# Mutating a minibinder against a pentapeptide repeat-containing protein

Target sequence: MTAEELLQRYAAGERDFSGVNLRGAKLQDAELRGINLNGADLSGADLSGADLSGYGYAQRIEPAYSDLSDANLRNANLSWANLEFVDFNRSDLSGADLSFANCEGTYFNDSILIGADFTNVKGGYSLDGADTGFDMES

Starting binder sequence: MSIIEKLKEILSDPSLSDKEKKNKFFEEVKNYIKENVDDVSEEDFEEMIDLALSYKKSYLVVLVNVAYDLLDLMPDNEKIQEFASLIDKSA

Folding the sequences together gives this model.
């Protein structure tokens, strides 16, 4: 699936993109709030500045979380992204650039974060069971 | 030059990459509010937010970063809390 196809289908109201191949996709500043990318391949994708945020429970808008669980995000660029209420549980974020991302309410549980860049990440996020490799250098 | 004029120059500069624009926008807004905290108004905050939204919605995350940094420096400052609240309402 191309970035252009994804954006067109999302704009048309589609939200379920589980398992899609978006390897290397150029999605800079994309507006993808509430998207389901469960199990997708986003390795090497440029998601810098993208809005992937969920709605949280307080807003009473479904879904409460954007679903990027079980996804491949190796070497993806997520810098400056809005990741508020995103589920990355069990995802592979090895080498991903998360610098300056808003991670309020974000879940990285049981994810792989070896070599991921967390420089200036904001918000209260969860790393329960995550593999950081003990080296979280920026 | 006003803060809004400085920010517009950054956003319109063809020699700056998107990353460079975000970094410069972040630093200019943070420094302006920090240096002028006693004088900055709600209207000033709204103009910065409106400029960000008119350019790219992703610049709200840049302003979120500014608000977090300023709240870390001045956690009880009511003007900074107001800025953060206005950003949240614009999301």
């Amino acid at each position: 699936m191309t970035a252009e196809e994804l954006l067109q289908r999302y704009a048309a109201g589609e939200r379920d993109f589980s398992g899609v191949n978006l390897r290397g996709a150029k999605l800079q500043d994309a507006e993808l709030r509430g998207i389901n990318l469960n199990g997708a391949d986003l390795s090497g994708a440029d998601l810098s500045g993208a809005d992937l945020s969920g709605y949280g429970y307080a807003q009473r808008i479904e879904p409460a979380y954007s679903d990027l669980s079980d996804a491949n995000l190796r070497n993806a660029n997520l810098s400056w992204a809005n990741l508020e209420f995103v589920d990355f549980n069990r995802s592979d974020l090895s080498g991903a650039d998360l610098s300056f991302a808003n991670c309020e309410g974000t879940y990285f549980n049981d994810s792989i974060l070896i070599g991921a860049d967390f420089t200036n990440v904001k918000g209260g996020y969860s790393l329960d069971g995550a593999d950081t490799g003990f080296d979280m250098e920026s | 030059m006003s803060i809004i004029e400085k920010l517009k120059e950054i956003l319109s500069d063809p020699s700056l990459s998107d990353k460079e624009k975000k970094n410069k926008f972040f630093e200019e807004v943070k420094n302006y509010i920090k240096e002028n905290v006693d004088d900055v108004s709600e209207e000033d905050f709204e103009e910065m937010i409106d400029l960000a939204l008119s350019y790219k919605k992703s610049y709200l995350v840049v302003l979120v970063n500014v608000a977090y940094d300023l709240l870390d420096l001045m956690p009880d400052n009511e003007k900074i809390q107001e800025f953060a609240s206005l950003i949240d309402k614009s999301a």

The target was a pentapeptide repeat-containing protein from the Terrabacteria group, possibly a single domain of it. The 91-residue binder sat against target loops bearing the acidic Asp29, the aromatic Trp80 and Phe100, and the basic Lys122. It reached them through helix 2, helix 4 and the loop before helix 4.

All structures and binding effects here were computed, not measured. Each step mutated the binder that was then the running best.

## Helix 4 and the loop before it

Step 1 changed lysine 56 to arginine. The lysine formed a salt bridge with the target's Asp29. The variant was predicted to bind less avidly than the running best. It had no reliable bound structure, so the cause was unclear, but keeping the charge was apparently not enough.

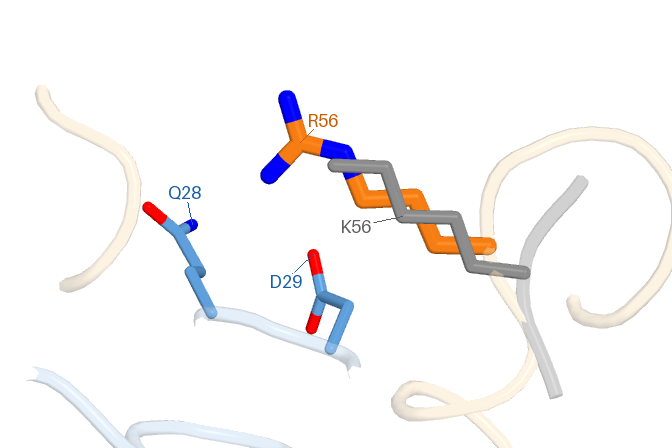
Lysine 56 to arginine near target Gln28 and Asp29, with the old side chain gray, the new one orange and target residues blue. These views use one predicted model apiece and draw its polar contacts as dashes; some don't hold up in repeat predictions, and the text doesn't count them.

Step 2 changed tyrosine 68 to histidine, replacing a ring that lay against the target's Lys122. The computed effect on binding was unfavorable. The complex could not be modelled with confidence; perhaps the smaller, more polar ring covered the lysine's aliphatic stem poorly.

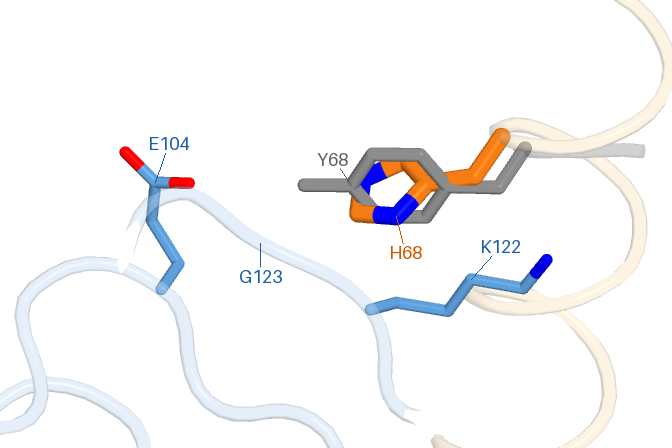
Tyrosine 68 to histidine, with target Glu104, Lys122 and Gly123.

## The middle of helix 2

Step 3 changed asparagine 23 to tyrosine. The asparagine only grazed the target's Trp80. The prediction flagged a large affinity gain, and this became the running best. Tyr23 packed against both Trp80 and Phe100 of the target, probably burying aromatic surface that the short amide had left open.

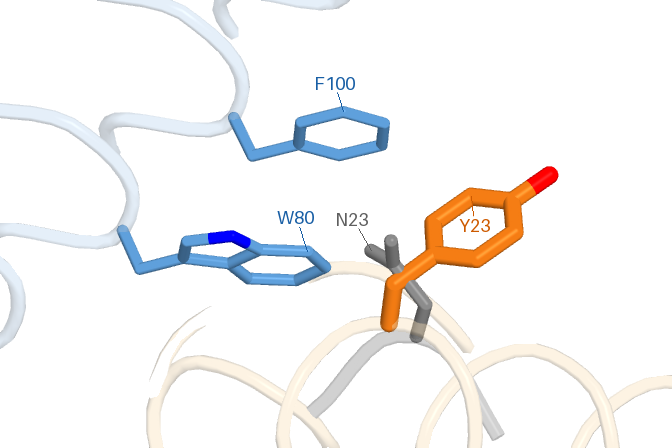
Asparagine 23 to tyrosine, with target Trp80 and Phe100.

## Along helix 4

Step 4 changed aspartate 69 to tyrosine. The aspartate was salt-bridged to the target's Lys122. Swapped into the running best, the mutation severely impaired predicted binding. No dependable pose emerged, though losing the charge pair was a plausible cause.

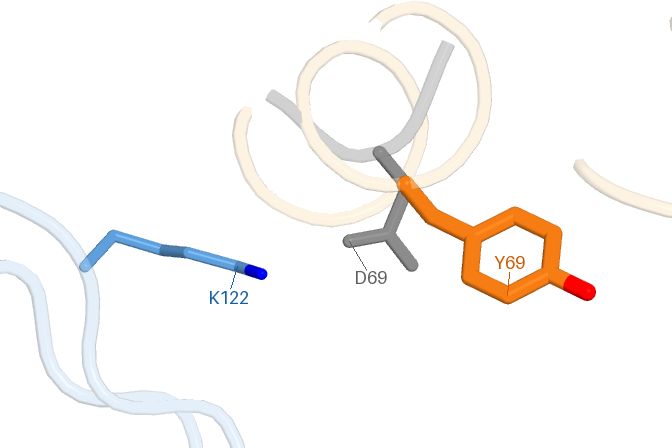
Aspartate 69 to tyrosine, with target Lys122.

Step 5 changed serine 58 to arginine. The serine nestled against the target's Asp29 and Gly49, hydrogen-bonding to the former. The variant was expected to bind far less avidly, and its placement was uncertain. Arginine can pair well with aspartate, but there was probably no room for it here.

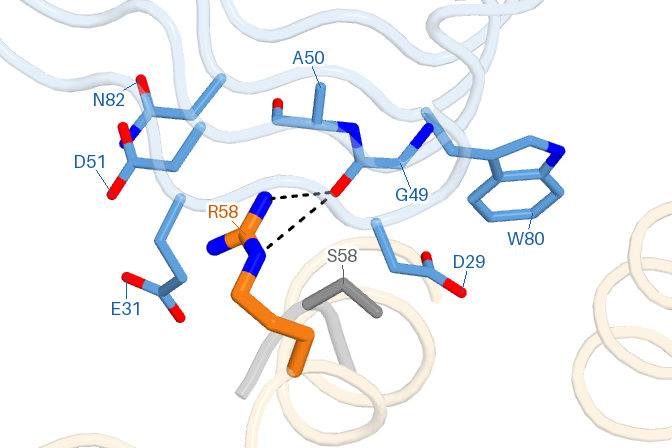
Serine 58 to arginine, with target residues including Asp29, Glu31 and Gly49.

Step 6 changed valine 61 to asparagine. The valine rested on the target's Trp80, Ala81 and Asn82. The modelled effect was favorable, and the mutation was kept. Asn61 still touched Asn82 and hydrogen-bonded to the backbone of Trp80 and Ala81, while the binder's Tyr68 gained contact with target Gly123. The amide likely satisfied backbone groups that valine could only cover.

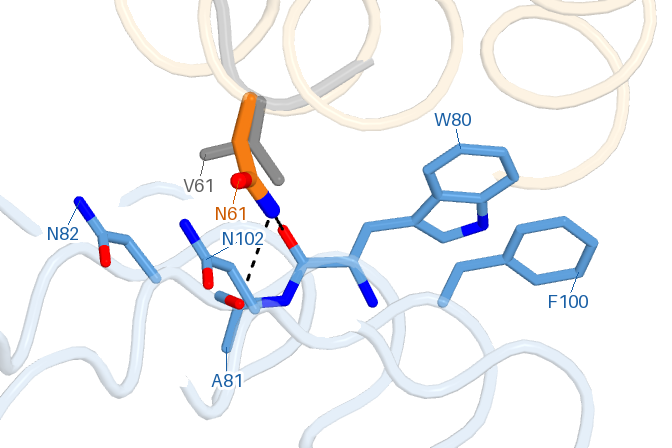
Valine 61 to asparagine, with target residues including Trp80, Ala81 and Asn82.

## Both helices around the target's Trp80

Step 7 changed lysine 19 to glutamate and lysine 22 to arginine. On the target, Lys19 had only brushed Asp97, while Lys22 paired with Asp29 and leaned on Trp80. The pair was flagged as a predicted affinity gain, and both were carried forward. Glu19 hydrogen-bonded to Trp80, and Arg22 kept the lysine's contacts while adding packing and a hydrogen bond with target Ser48. Either mutation, or both, could have been responsible.

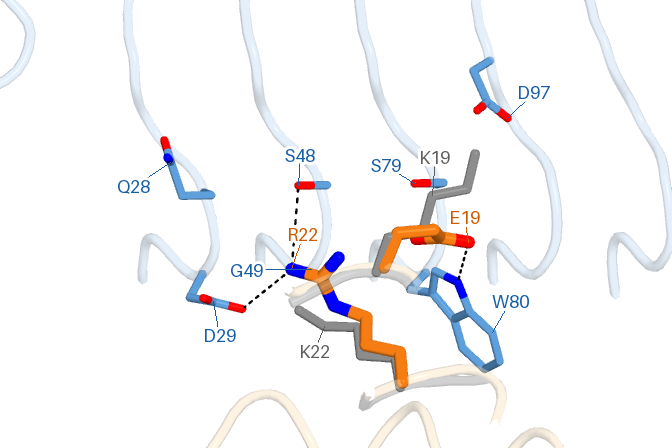
Lysine 19 to glutamate and lysine 22 to arginine, with target residues including Asp29, Ser48 and Trp80.

Step 8 changed asparagine 61 to methionine and aspartate 69 to valine. The old residues held the target's Trp80 and Ala81 backbone and its Lys122, respectively. Together the mutations greatly weakened modelled binding. Met61 merely lay against target Asn82 and Asn102, Val69 made no lasting contact, and the binder's Asn65 came away from Lys122. Polar anchors vanished at both positions, so the blame could not be divided.

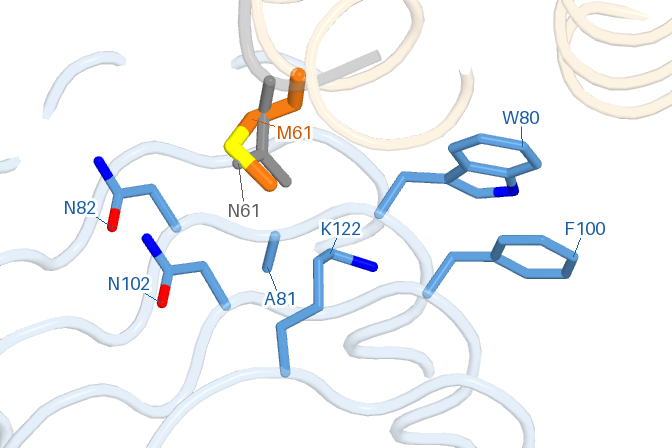
Asparagine 61 to methionine, with target residues including Trp80, Asn82 and Asn102.

Step 9 changed asparagine 65 to tyrosine. The asparagine sat among the target's Trp80, Phe100 and Lys122 and hydrogen-bonded to the Phe100 backbone. The variant was predicted to bind much less avidly than the running best. It gave no trustworthy complex, but a bulky ring probably could not fit this enclosed spot or reproduce that bond.

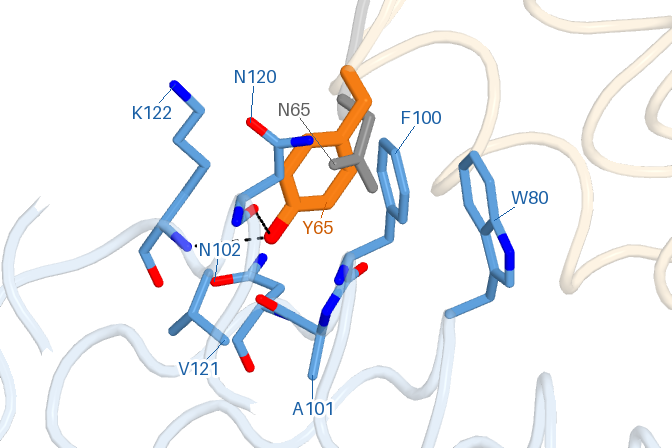
Asparagine 65 to tyrosine, with target residues including Trp80, Phe100 and Lys122.

Step 10 changed asparagine 61 to aspartate, replacing the amide bonded to the target's Trp80 and Ala81 backbone. The computed effect was strongly unfavorable. Asp61 touched target Asn82 but lost the backbone bonds. The side chains are nearly identical in shape, so the likely cause was chemical: a carboxylate cannot donate hydrogen bonds and is costly to bury.

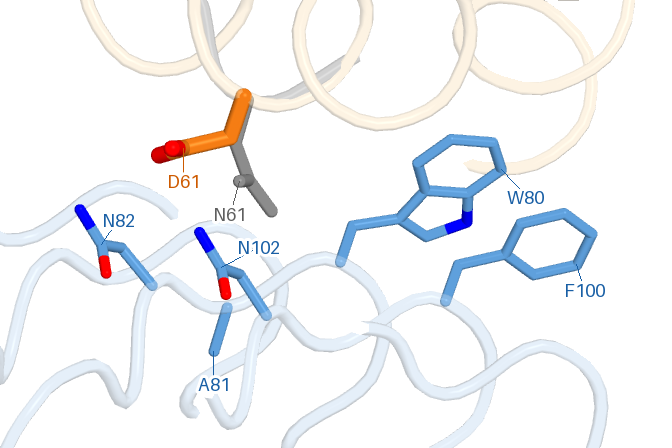
Asparagine 61 to aspartate, with target residues including Trp80, Ala81 and Asn82.

## The rim beside helix 4

Step 11 changed valine 64 to lysine and methionine 74 to tyrosine. The valine just reached the target's Asn102, and the methionine, in a loop, had no stable target contact. The prediction flagged an affinity loss. Lys64 skimmed target Glu84 and Asn102, and Tyr74 stayed off the interface. The binder's Lys57 met target Glu31, while its Asn65 lost contact with target Lys122. These shifts did not single out either mutation.

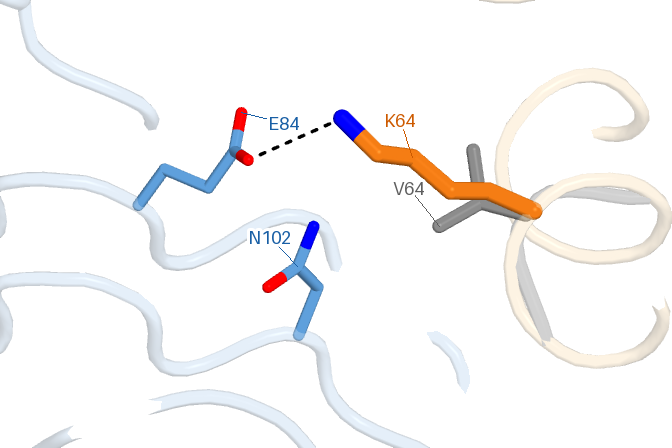
Valine 64 to lysine, with target Glu84 and Asn102.

## The binding face of helix 2

Step 12 changed phenylalanine 26 to methionine. By then the ring touched both Trp80 and Phe100 of the target. The swap left predicted binding about the same and was not kept. Met26 reached both aromatics, suggesting that a flexible hydrophobic chain could stand in. Elsewhere, the binder's Val64 settled against target Asn102, and its Asn61 lost the bond to target Ala81.

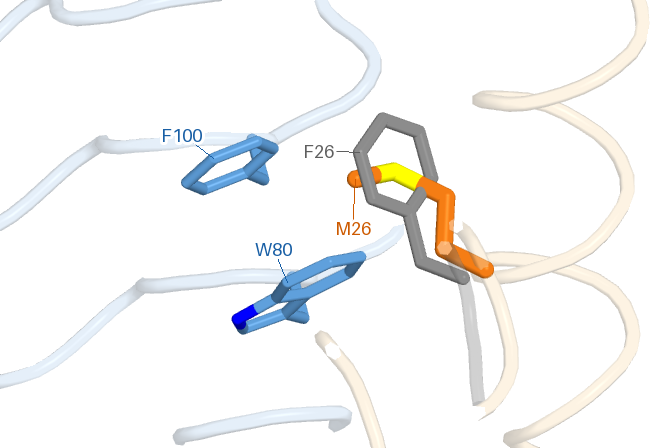
Phenylalanine 26 to methionine, with target Trp80 and Phe100.

Step 13 changed glutamate 19 to tyrosine and arginine 22 to histidine. The glutamate hydrogen-bonded to the target's Trp80, and the arginine engaged its Asp29, Ser48 and Trp80. The variant was expected to bind far less avidly. Tyr19 covered target Ser79, Trp80 and Phe100 and bonded to Ser99, but His22 retained only Trp80. The added packing seemingly could not repay the lost polar contacts, though neither mutation was tested alone.

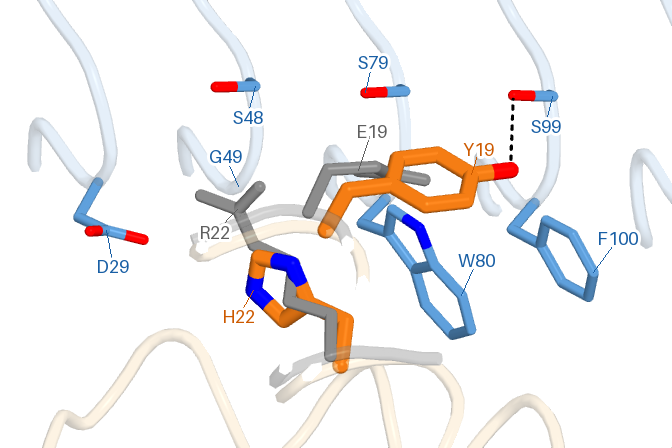
Glutamate 19 to tyrosine and arginine 22 to histidine, with target residues including Asp29, Trp80 and Ser99.

Step 14 changed tyrosine 23 to leucine and serine 85 to glutamate. The tyrosine covered the target's Trp80 and Phe100, while the serine, on helix 5, had no persistent target contact. The computed effect was roughly null, and the running best stood. Leu23 touched the same aromatics and Glu85 remained unengaged, hinting that position 23 mainly supplied hydrophobic bulk.

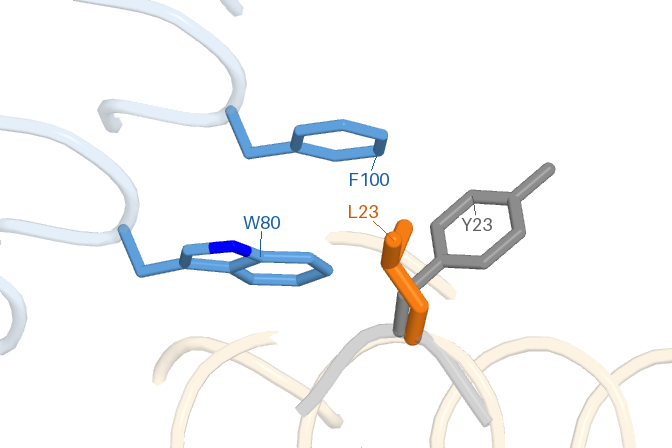
Tyrosine 23 to leucine, with target Trp80 and Phe100.

## Between the target's Asp29 and its aromatic patch

Step 15 changed serine 58 to glycine, at the position touching the target's Asp29 and Gly49. This was flagged as a predicted affinity loss. Gly58 kept only a faint touch on Gly49, although the binder's Lys56 and Lys57 gained packing against target Asp29 and Glu31, respectively. Being small was apparently insufficient without the hydroxyl, and glycine may also have loosened the helix.

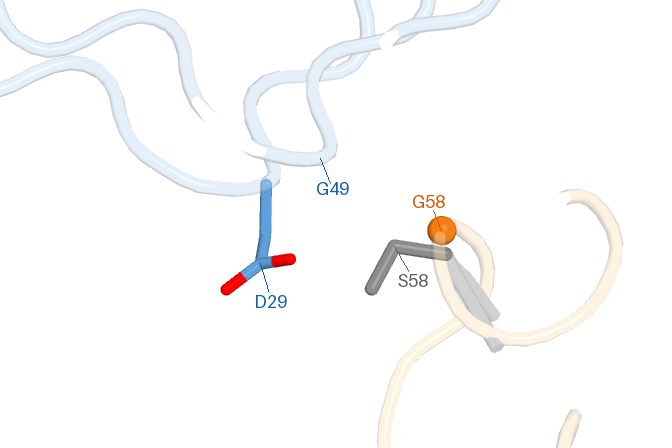
Serine 58 to glycine, with target Asp29 and Gly49.

Step 16 changed phenylalanine 26 to isoleucine, again replacing the ring on the target's Trp80 and Phe100. Placed in the running best, it sharply reduced modelled binding. Ile26 reached only Trp80, and the binder's Arg22 lost its packing against target Ser48. Since methionine was tolerated, isoleucine's shorter, branched shape was the likely problem.

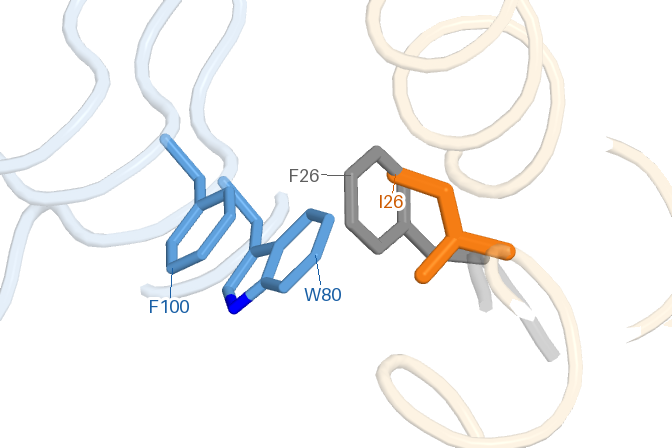
Phenylalanine 26 to isoleucine, with target Trp80 and Phe100.

Step 17 changed arginine 22 to tyrosine and aspartate 69 to glutamate. The old residues formed salt bridges with the target's Asp29 and Lys122, respectively. The variant was predicted to bind much more weakly. Tyr22 hydrogen-bonded to Asp29 and touched target Trp80, while Glu69 only grazed target Phe100, Asn120 and Lys122. The binder's Glu19 lost its bond to Trp80, and its Lys57 met target Glu31. Either missing salt bridge could have mattered.

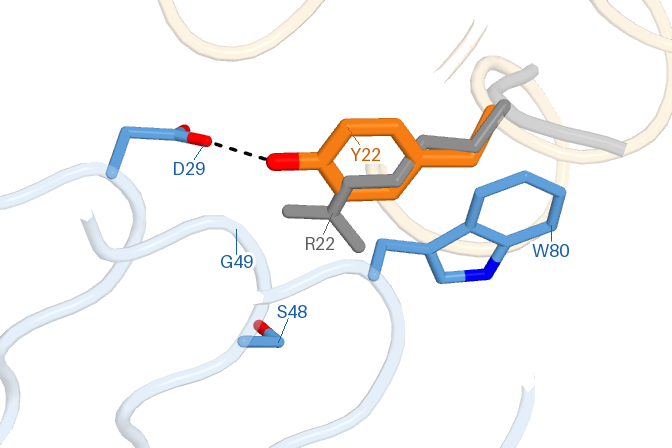
Arginine 22 to tyrosine, with target Asp29, Ser48, Gly49 and Trp80.

Step 18 changed arginine 22 to leucine, this time altering only the residue that spanned the target's Asp29, Ser48 and Trp80. The modelled effect was strongly unfavorable. Leu22 kept just the Trp80 packing, and the binder's Glu19 again lost its hydrogen bond. Arginine's charged head therefore seemed important, perhaps also for positioning Glu19.

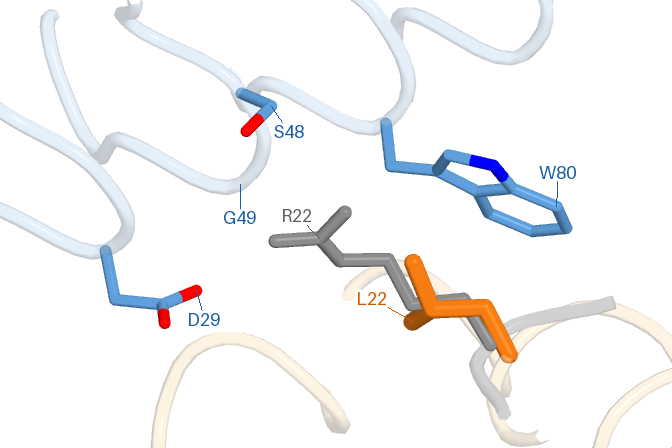
Arginine 22 to leucine, with target Asp29, Ser48, Gly49 and Trp80.

Step 19 changed lysine 56 to histidine, revisiting the loop's salt bridge to the target's Asp29. The prediction flagged a large affinity loss. His56 touched Asp29 without an ion pair, and a new bridge from the binder's Lys57 to target Glu31 did not compensate. With arginine also disfavored, the position seemed to need lysine's shape as well as its charge.

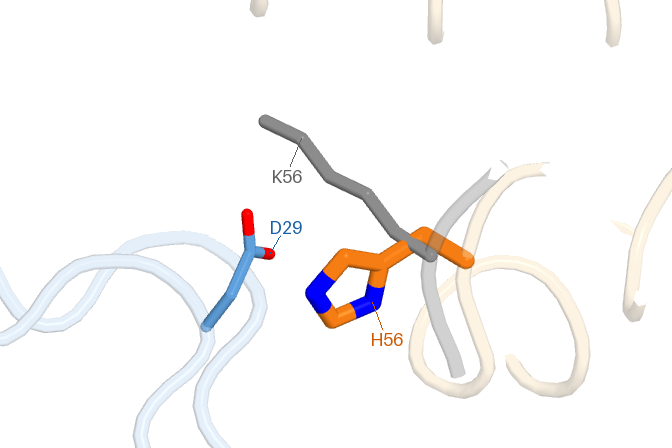
Lysine 56 to histidine, with target Asp29.

## The whole interface

The overall best design carried asparagine 23 to tyrosine, valine 61 to asparagine, lysine 19 to glutamate and lysine 22 to arginine. It was predicted to bind far better than the start, with a confidently modelled interface.

Final binder sequence: MSIIEKLKEILSDPSLSDEEKRYKFFEEVKNYIKENVDDVSEEDFEEMIDLALSYKKSYLNVLVNVAYDLLDLMPDNEKIQEFASLIDKSA

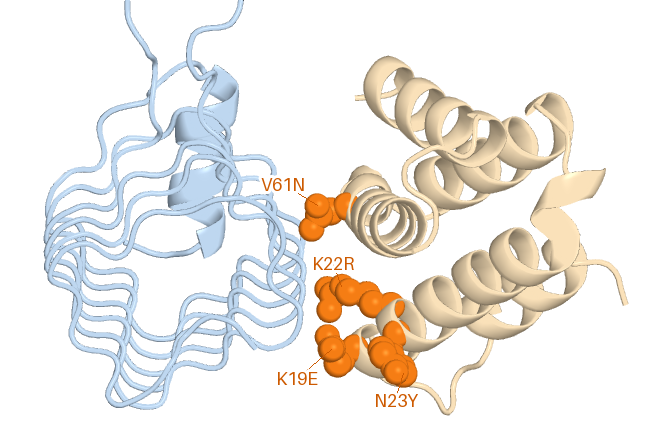
The final complex, with the target pale blue, the binder pale orange and side chains that differ from the start as orange spheres.

Over the target's Trp80 and Phe100, the predictions favored hydrophobic side chains able to reach both rings: tyrosine or perhaps leucine at binder position 23, and phenylalanine or methionine at 26. The binder's Val62, never mutated, and Glu19, never tested alone, also engaged Trp80. Along the neighboring target backbone, they favored compact, neutral amides at binder positions 61 and 65.

Around the target's Asp29, the preferred binder residues were Arg22, Lys56 and Ser58, supplying positive charge and a small hydroxyl. At the target's Lys122, they were Tyr68 for packing and Asp69 for charge pairing. The predictions argued against bulk at 58 or 65, glycine at 58, a carboxylate at 61, a short branched chain at 26, and giving up the salt bridges at 22, 56 or 69.